Side chain changes in a minibinder against a Bacillota nitroreductase

The target is a nitroreductase from Bacillota: MTFLDLAKKRCSVRSFTKEPVDPALLAVILEAGRVAPTAANSQSQRIVIIDEKEDLRLLSEVAQIYGAPLALLICADQDATWKRSFDNFDTGPIDTAVVMTHMTLAAADVGLGAVWVDYFKPEKVKALFNLPSSWHPFHLLAIGKPNVPLKSPDRHATLRLPLDKTVFRLEDIRK

The starting binder is: GKTEDELVLEFIRKNIDDFDKEDLEGIRDALYELRREKVRQGDFDLAAINEAINIVREALRRR

The two are predicted to dock like this:
Amino acid sequence: MTFLDLAKKRCSVRSFTKEPVDPALLAVILEAGRVAPTAANSQSQRIVIIDEKEDLRLLSEVAQIYGAPLALLICADQDATWKRSFDNFDTGPIDTAVVMTHMTLAAADVGLGAVWVDYFKPEKVKALFNLPSSWHPFHLLAIGKPNVPLKSPDRHATLRLPLDKTVFRLEDIRK
Amino acid sequence: GKTEDELVLEFIRKNIDDFDKEDLEGIRDALYELRREKVRQGDFDLAAINEAINIVREALRRR
């Protein structure tokens, strides 16, 4: 399978079996995250594995994880993020998204489903699990064996904007 | 002063080696219920309870 085939195959999965995620498959997902590029190789990502049933139940009180048997909480350690020197733009949110994207592709590659969840209050999640004070939780990744058919990789033909709506030559943006 | 949760944590720390497996499972389940009740009521002062749970779960793993 080519990388482009994998990128087209990956889809958000919001229904999972109760089967625990195989630790060997989780290890592949975490390794994919580890090798992701980060600004200035800052590696500010801090990933919390949430797989105990009661911890998942508790997390479900503050975020929709669709009954997944595994959630990864992706934080940035804000003391370790790269900050652009001339305006202090912090790349923590960007770097964690890059890491997350690597992990979602790896999950699809090993036959698991995943969905990206950002709709939660960071302060509640931080308090819920007593995250270190410098850690900011940006994303959840809910992971499990799919309990529904995957969406077709052909869906992009109708559901994605054509390239000319998102990709421009320089002369086409001048007005 | 210390909160009720902090007193529970101290009790667990001092006595952790005296509990058998059945005691530890009961304590864990009681701590889970307390944590759930606090979250349901919007109380996110959970540091002591979470530490107590971690200690009990580590003790159970050694069994």
């Amino acid at each position: 399978m080519t990388f482009l085939d994998l990128a087209k195959k990956r889809c958000s999965v919001r229904s999972f079996t109760k089967e625990p995620v195989d630790p060997a498959l989780l290890a592949v997902i975490l390794e994919a995250g580890r090798v992701a590029p980060t600004a200035a190789n800052s590696q500010s990502q801090r990933i919390v594995i949430i797989d105990e049933k009661e911890d998942l139940r508790l997390l479900s009180e503050v975020a929709q994880i669709y009954g997944a048997p595994l959630a990864l909480l992706i934080c940035a350690d804000q003391d370790a993020t790269w900050k652009r020197s001339f305006d202090n733009f912090d790349t923590g949110p960007i770097d964690t998204a890059v890491v997350m994207t690597h992990m979602t592709l790896a999950a699809a590659d090993v036959g698991l489903g995943a969905v990206w969840v950002d709709y939660f209050k960071p302060e509640k999640v931080k308090a819920l699990f007593n995250l270190p004070s410098s850690w900011h939780p940006f994303h959840l990744l809910a992971i499990g064996k799919p309990n529904v058919p995957l969406k077709s990789p052909d869906r992009h033909a109708t559901l994605r904007l054509p390239l000319d709506k998102t990709v421009f030559r320089l002369e086409d943006i001048r007005k | 002063g210390k909160t009720e949760d902090e007193l529970v944590l101290e009790f667990i720390r001092k006595n952790i080696d005296d509990f058998d497996k059945e005691d530890l499972e009961g304590i864990r389940d009681a701590l889970y219920e307390l944590r759930r009740e606090k979250v349901r009521q919007g109380d996110f002062d959970l540091a002591a309870i979470n530490e107590a749970i971690n200690i009990v779960r580590e003790a159970l793993r050694r069994r």

All structures and effects described here are computed rather than measured, and real binding may differ.

Modeling suggests that, on changing F to Y at position 44, the binder keeps about the same affinity. In a binder loop, F44 lies against the target's V62, K124, A127 and L128, a largely hydrophobic patch. Tyrosine keeps these contacts except for K124, so the ring seems to do the work and the hydroxyl adds nothing evident. The starting design remains the current lead.

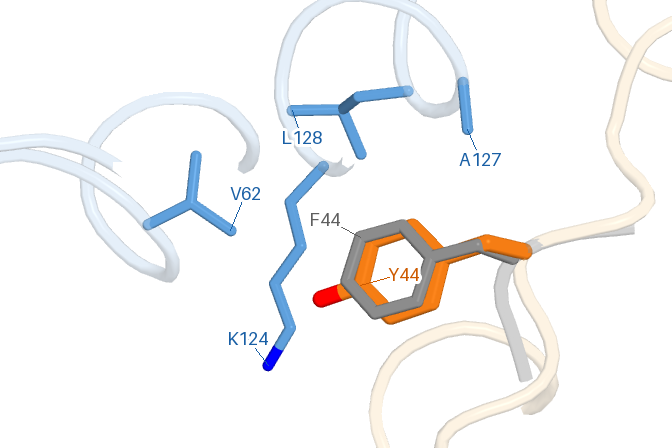
F to Y at binder position 44, near target V62, K124, A127 and L128, with the old side chain gray, the new one orange and the target's residues blue. Each close-up shows one of several predicted models, with close polar atoms joined by dashes; a bond that most other predictions lack is treated as absent in the text.

Our model suggests that Y to A at position 32 enhances recognition of the target. This site in the binder's second helix touches target E54 with either side chain. Further along, binder R36 leaves E54, and binder R40 gains a salt bridge to target E61. Removing the bulky ring may let the helix settle more comfortably. The A32 design becomes the current lead.

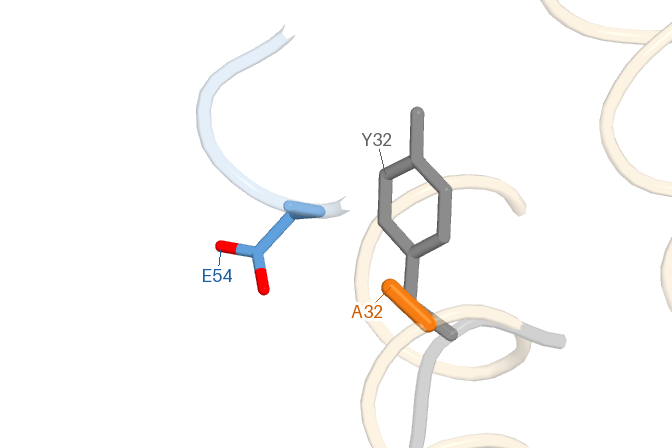
Y to A at binder position 32, beside target E54.

Here's what R to N at position 35 does in the prediction: it lowers affinity sharply. Binder R35, also in the second helix, forms a salt bridge with target D55 and rests against target L58. With asparagine, the model cannot place the binder reliably. A short, neutral amide probably replaces neither the charge nor the long aliphatic stem, so R35 stays.

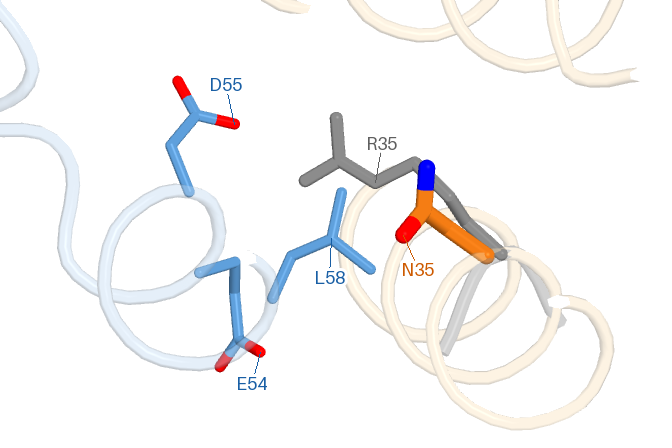
R to N at binder position 35, overlaid on the earlier pose, with target E54, D55 and L58.

With R to Y at position 35, R to F at 36 and F to W at 44, predicted affinity falls steeply. No dependable binding mode remains. The changes remove the salt bridge to target D55, replace an arginine lying against target E61 and enlarge the ring beside target V62. Losing R35 could be enough, given the previous round, but the three effects cannot be separated. None is kept.

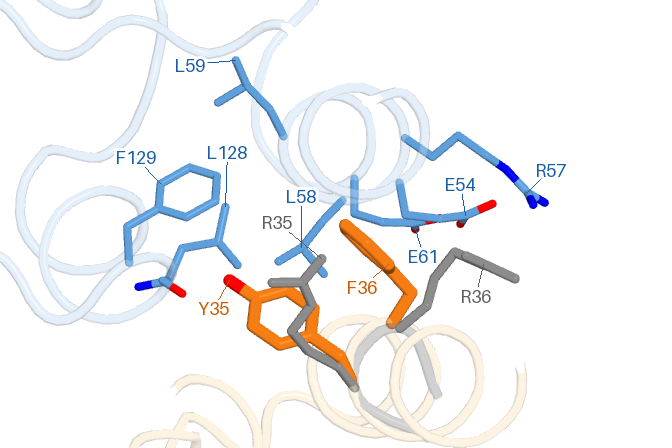
R to F at binder position 36 and R to Y at 35, overlaid on the earlier pose, with target E54, R57, L58, L59, E61, L128 and F129.

Modeling suggests that, on changing F to Q at position 44, the binder loses much of its affinity. Its placement becomes uncertain. Glutamine offers a flexible polar group where phenylalanine covers target V62, A127 and L128. Since tyrosine is tolerated, the likely requirement is a broad nonpolar face. F44 is retained.

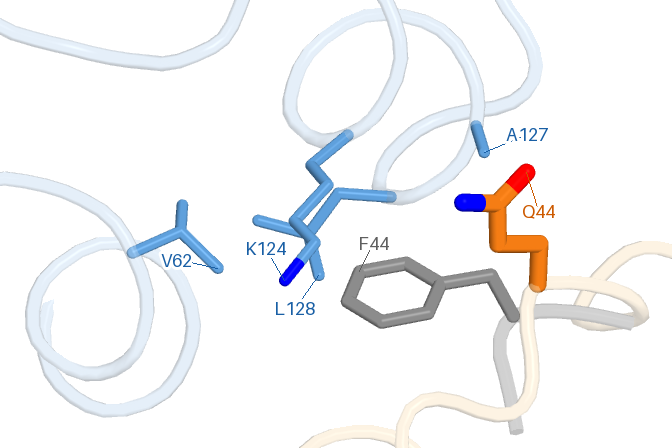
F to Q at binder position 44, overlaid on the earlier pose, with target V62, K124, A127 and L128.

Our model suggests that R to E at position 57 severely hinders recognition of the target. From the third helix, the binder's R57 touches target E52 and pairs with target D55. Glutamate would bring negative charge up to these acids, and repulsion plausibly explains why no convincing complex emerges. The current lead keeps its arginine.

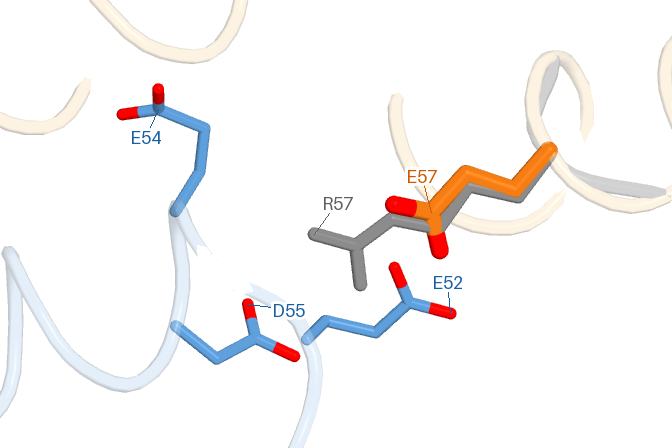
R to E at binder position 57, overlaid on the earlier pose, with target E52, E54 and D55.

Here's what E to K at position 25, A to G at 30 and R to Q at 62 do together: they leave predicted affinity about where it was. The first two are in the binder's second helix and the other is in its third. None makes steady contact with the target before or after, which fits the indifferent result. They are not carried forward.

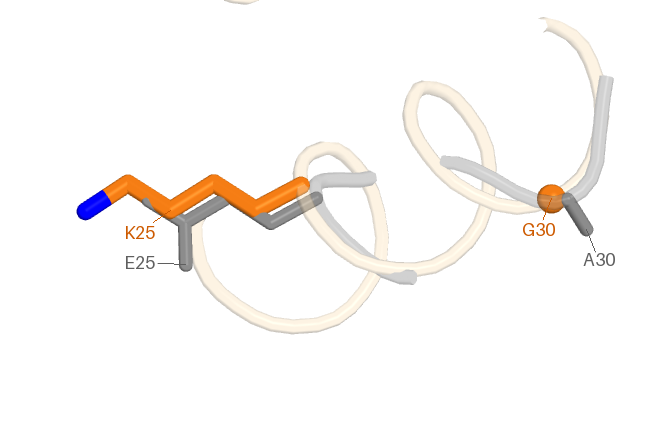
E to K at binder position 25 and A to G at 30, with no target residue near enough to draw.

With V to K at position 39, F to I at 44 and R to K at 57, modeled affinity drops a long way. The model finds no trustworthy arrangement for the pair. Binder V39 nestles among target L58, E61 and L128, where lysine could mean partly burying a charge. Isoleucine gives up the ring at 44, and lysine at 57 keeps the charge but has less reach toward target D55. Any of these could contribute, and all are discarded.

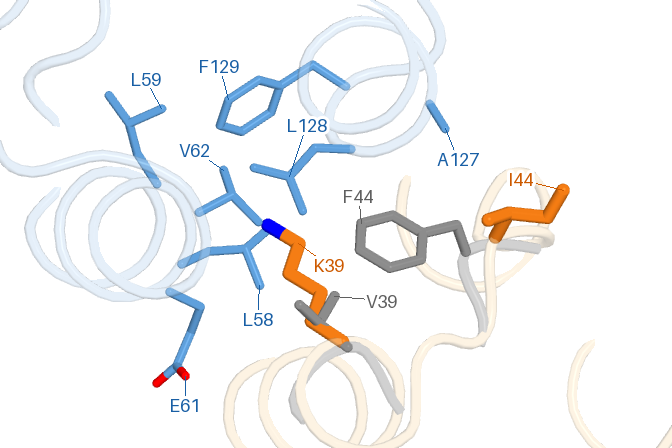
F to I at binder position 44 and V to K at 39, overlaid on the earlier pose, with target L58, L59, E61, V62, A127, L128 and F129.

Modeling suggests that, on changing V to P at position 39, the binder gives up a great deal of affinity. It no longer docks convincingly. Proline lacks the backbone NH for helical hydrogen bonding, so it may distort the second helix just where valine meets target L58 and L128. This may say more about the backbone than about side chain fit. V39 stays.

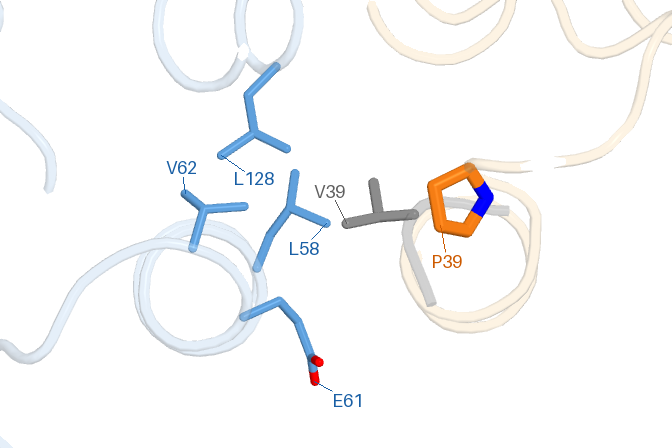
V to P at binder position 39, overlaid on the earlier pose, with target L58, E61, V62 and L128.

Our model suggests that A to D at position 32, F to N at 44 and A to K at 47 together greatly weaken recognition. The binding mode is left unresolved. Aspartate would put an acid beside target E54, and asparagine resembles the glutamine that fares poorly at 44. Binder A47, in the third helix, only grazes target N130. The first two are the likelier liabilities, though neither is isolated here, and the current lead stands.

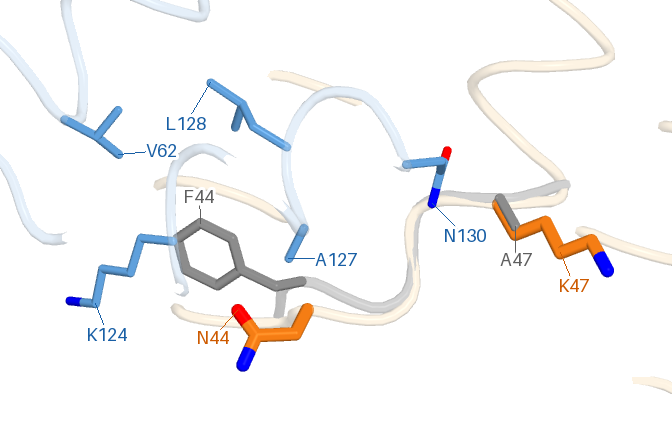
F to N at binder position 44 and A to K at 47, overlaid on the earlier pose, with target V62, K124, A127, L128 and N130.

Here's what R to I at position 36, V to I at 39 and R to L at 40 do in the model: they cut affinity drastically. No reliable complex is found. In the current lead, all three binder positions touch target E61. The changes relieve the like-charge approach of binder R36 to target R57, but also add bulk at 39 and remove the salt bridge from binder R40 to E61. This round cannot tell those effects apart, and the set is dropped.

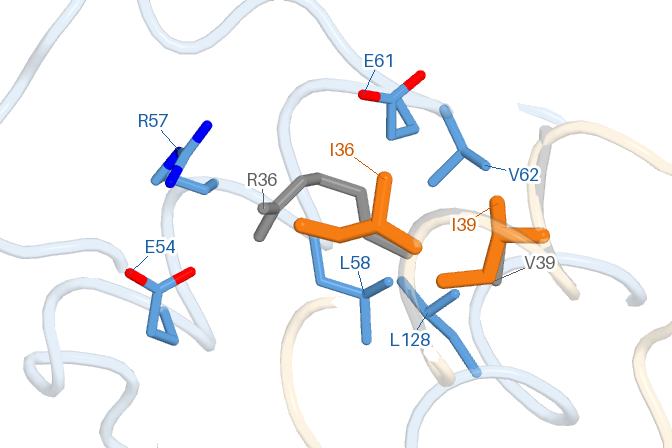
R to I at binder position 36 and V to I at 39, overlaid on the earlier pose, with target E54, R57, L58, E61, V62 and L128.

With R to I at position 36 alone, predicted affinity rises substantially. Isoleucine lies against target R57, L58 and E61, apparently replacing charge repulsion with nonpolar contact along the leucine and the stems of its charged neighbors. Binder R28 also gains a salt bridge to target E54, although binder D29 comes close to the same acid. This design becomes the current lead, and it implies that the previous round's trouble comes from position 39, position 40 or both.

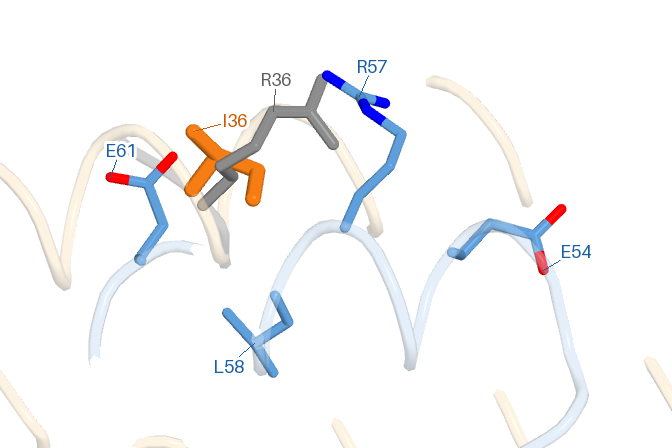
R to I at binder position 36, with target E54, R57, L58 and E61.

Modeling suggests that, on changing R to Y at both positions 35 and 40 and A to V at 47, the binder loses affinity heavily. Its position on the target is no longer well defined. The salt bridges to target D55 and E61 are both removed, and R35 is no longer there to hydrogen bond to the backbone of target E54. These losses seem more important than a change at the glancing contact with target N130, but the blame cannot be divided. The I36 design remains the current lead.

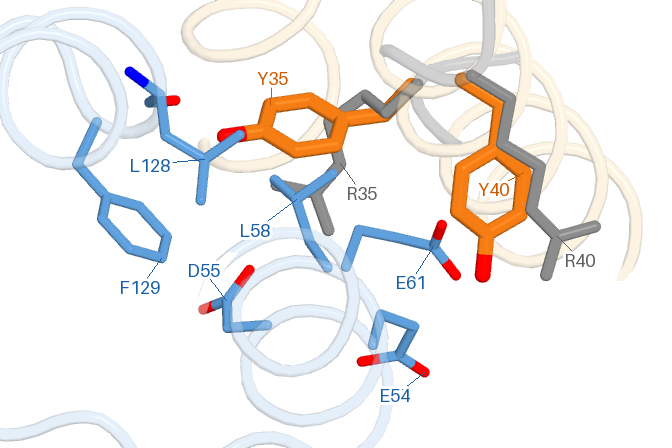
R to Y at binder positions 35 and 40, overlaid on the earlier pose, with target E54, D55, L58, E61, L128 and F129.

Our model suggests that A to H at position 32 strongly impairs recognition of the target. Histidine still touches target E54, but binder R28 loses its salt bridge there, binder D29 moves away from it, and binder R40 approaches the like-charged target R57. As with tyrosine, a ring here may keep the helix from seating closely, though the contacts do not fully explain so large a penalty. Alanine is kept.

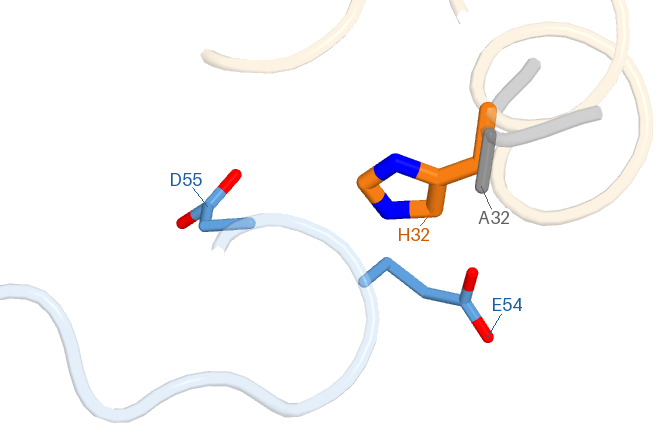
A to H at binder position 32, with target E54 and D55.

Here's what L to I at position 46 does to the binder: it leaves computed affinity roughly unchanged. Both isomers reach from the loop to target L58 and L128, so either branching pattern appears acceptable. Binder N50 loses its hydrogen bond to target N130 and binder R40 nears target R57, with no clear net cost. The current lead retains L46.

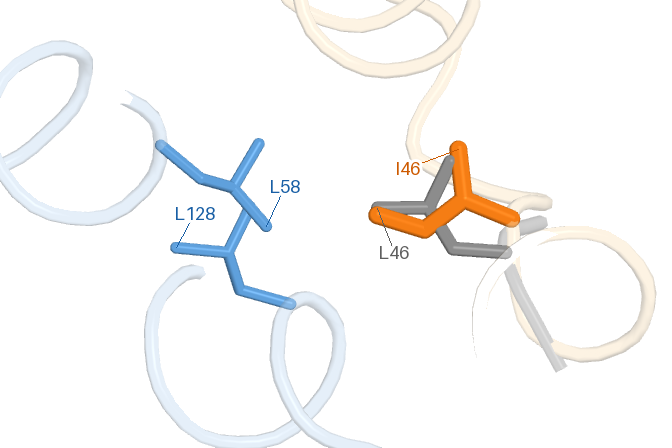
L to I at binder position 46, with target L58 and L128.

With R to K at position 28, predicted affinity stays about the same. Lysine, in the second helix, still touches target E54 but no longer forms the salt bridge. Meanwhile binder R57 gains contact with E54, and binder D29 withdraws from it. Either these shifts compensate or the bridge is worth little. The current lead is unchanged.

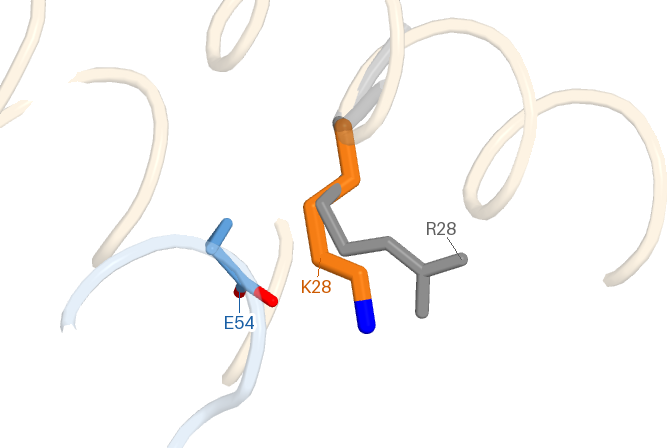
R to K at binder position 28, beside target E54.

Modeling suggests that, on changing D to S at position 5, R to K at 28 and I to L at 36, the binder gains affinity. Position 5, in the first helix, has no steady target contact either way. K28 now only brushes target E54, and binder D29 again moves away from that acid. L36 keeps target L58 and E61 but leaves target R57, which binder R40 now approaches. Leucine suits a helix better than isoleucine, which might help, but the contacts offer no clear explanation and no single change can be credited. All three are carried forward.

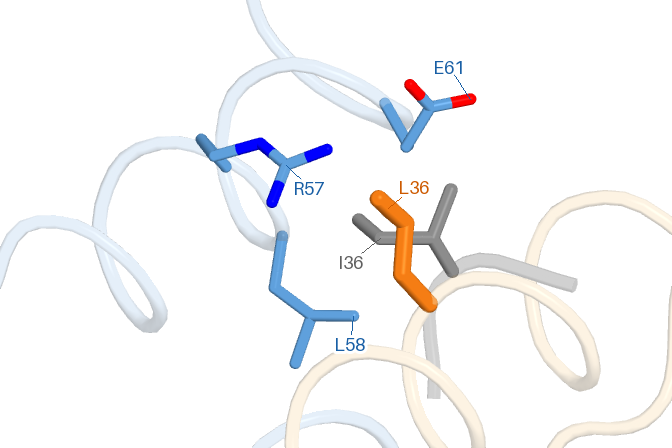
I to L at binder position 36, with target R57, L58 and E61.

This design is the best overall, with a confidently modeled interface and predicted binding far better than at the start. It differs from the starting binder by S5, K28, A32 and L36.

Its sequence is: GKTESELVLEFIRKNIDDFDKEDLEGIKDALAELRLEKVRQGDFDLAAINEAINIVREALRRR

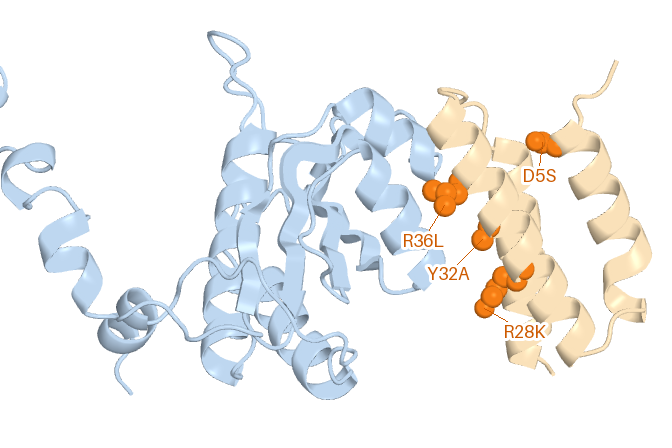
The final complex, with the target pale blue, the binder pale orange and side chains that differ from the start as orange spheres.

The predictions favor a binder that covers the target's hydrophobic patch around L58, V62 and L128 and meets the neighboring acids with positive charge. On the binder, that means leucine or isoleucine at 36 and 46, phenylalanine or tyrosine at 44, and valine at 39, where no replacement tried is part of an improved design. Arginines at 35 and 57 both pair with target D55, and neither tolerates the single change tried. In the final model, binder R57 also bridges to target E54, binder R40 to target E61 and binder E33 to target R57, while binder N50 hydrogen bonds to target N130 and the backbone of L128. The individual worth of those links is untested.

The predictions also favor a small residue at binder position 32, close to target E54. They argue against a ring there, arginine at 36 beside the target's own R57, proline at 39, a polar amide at 35 or 44, and an acid at 57.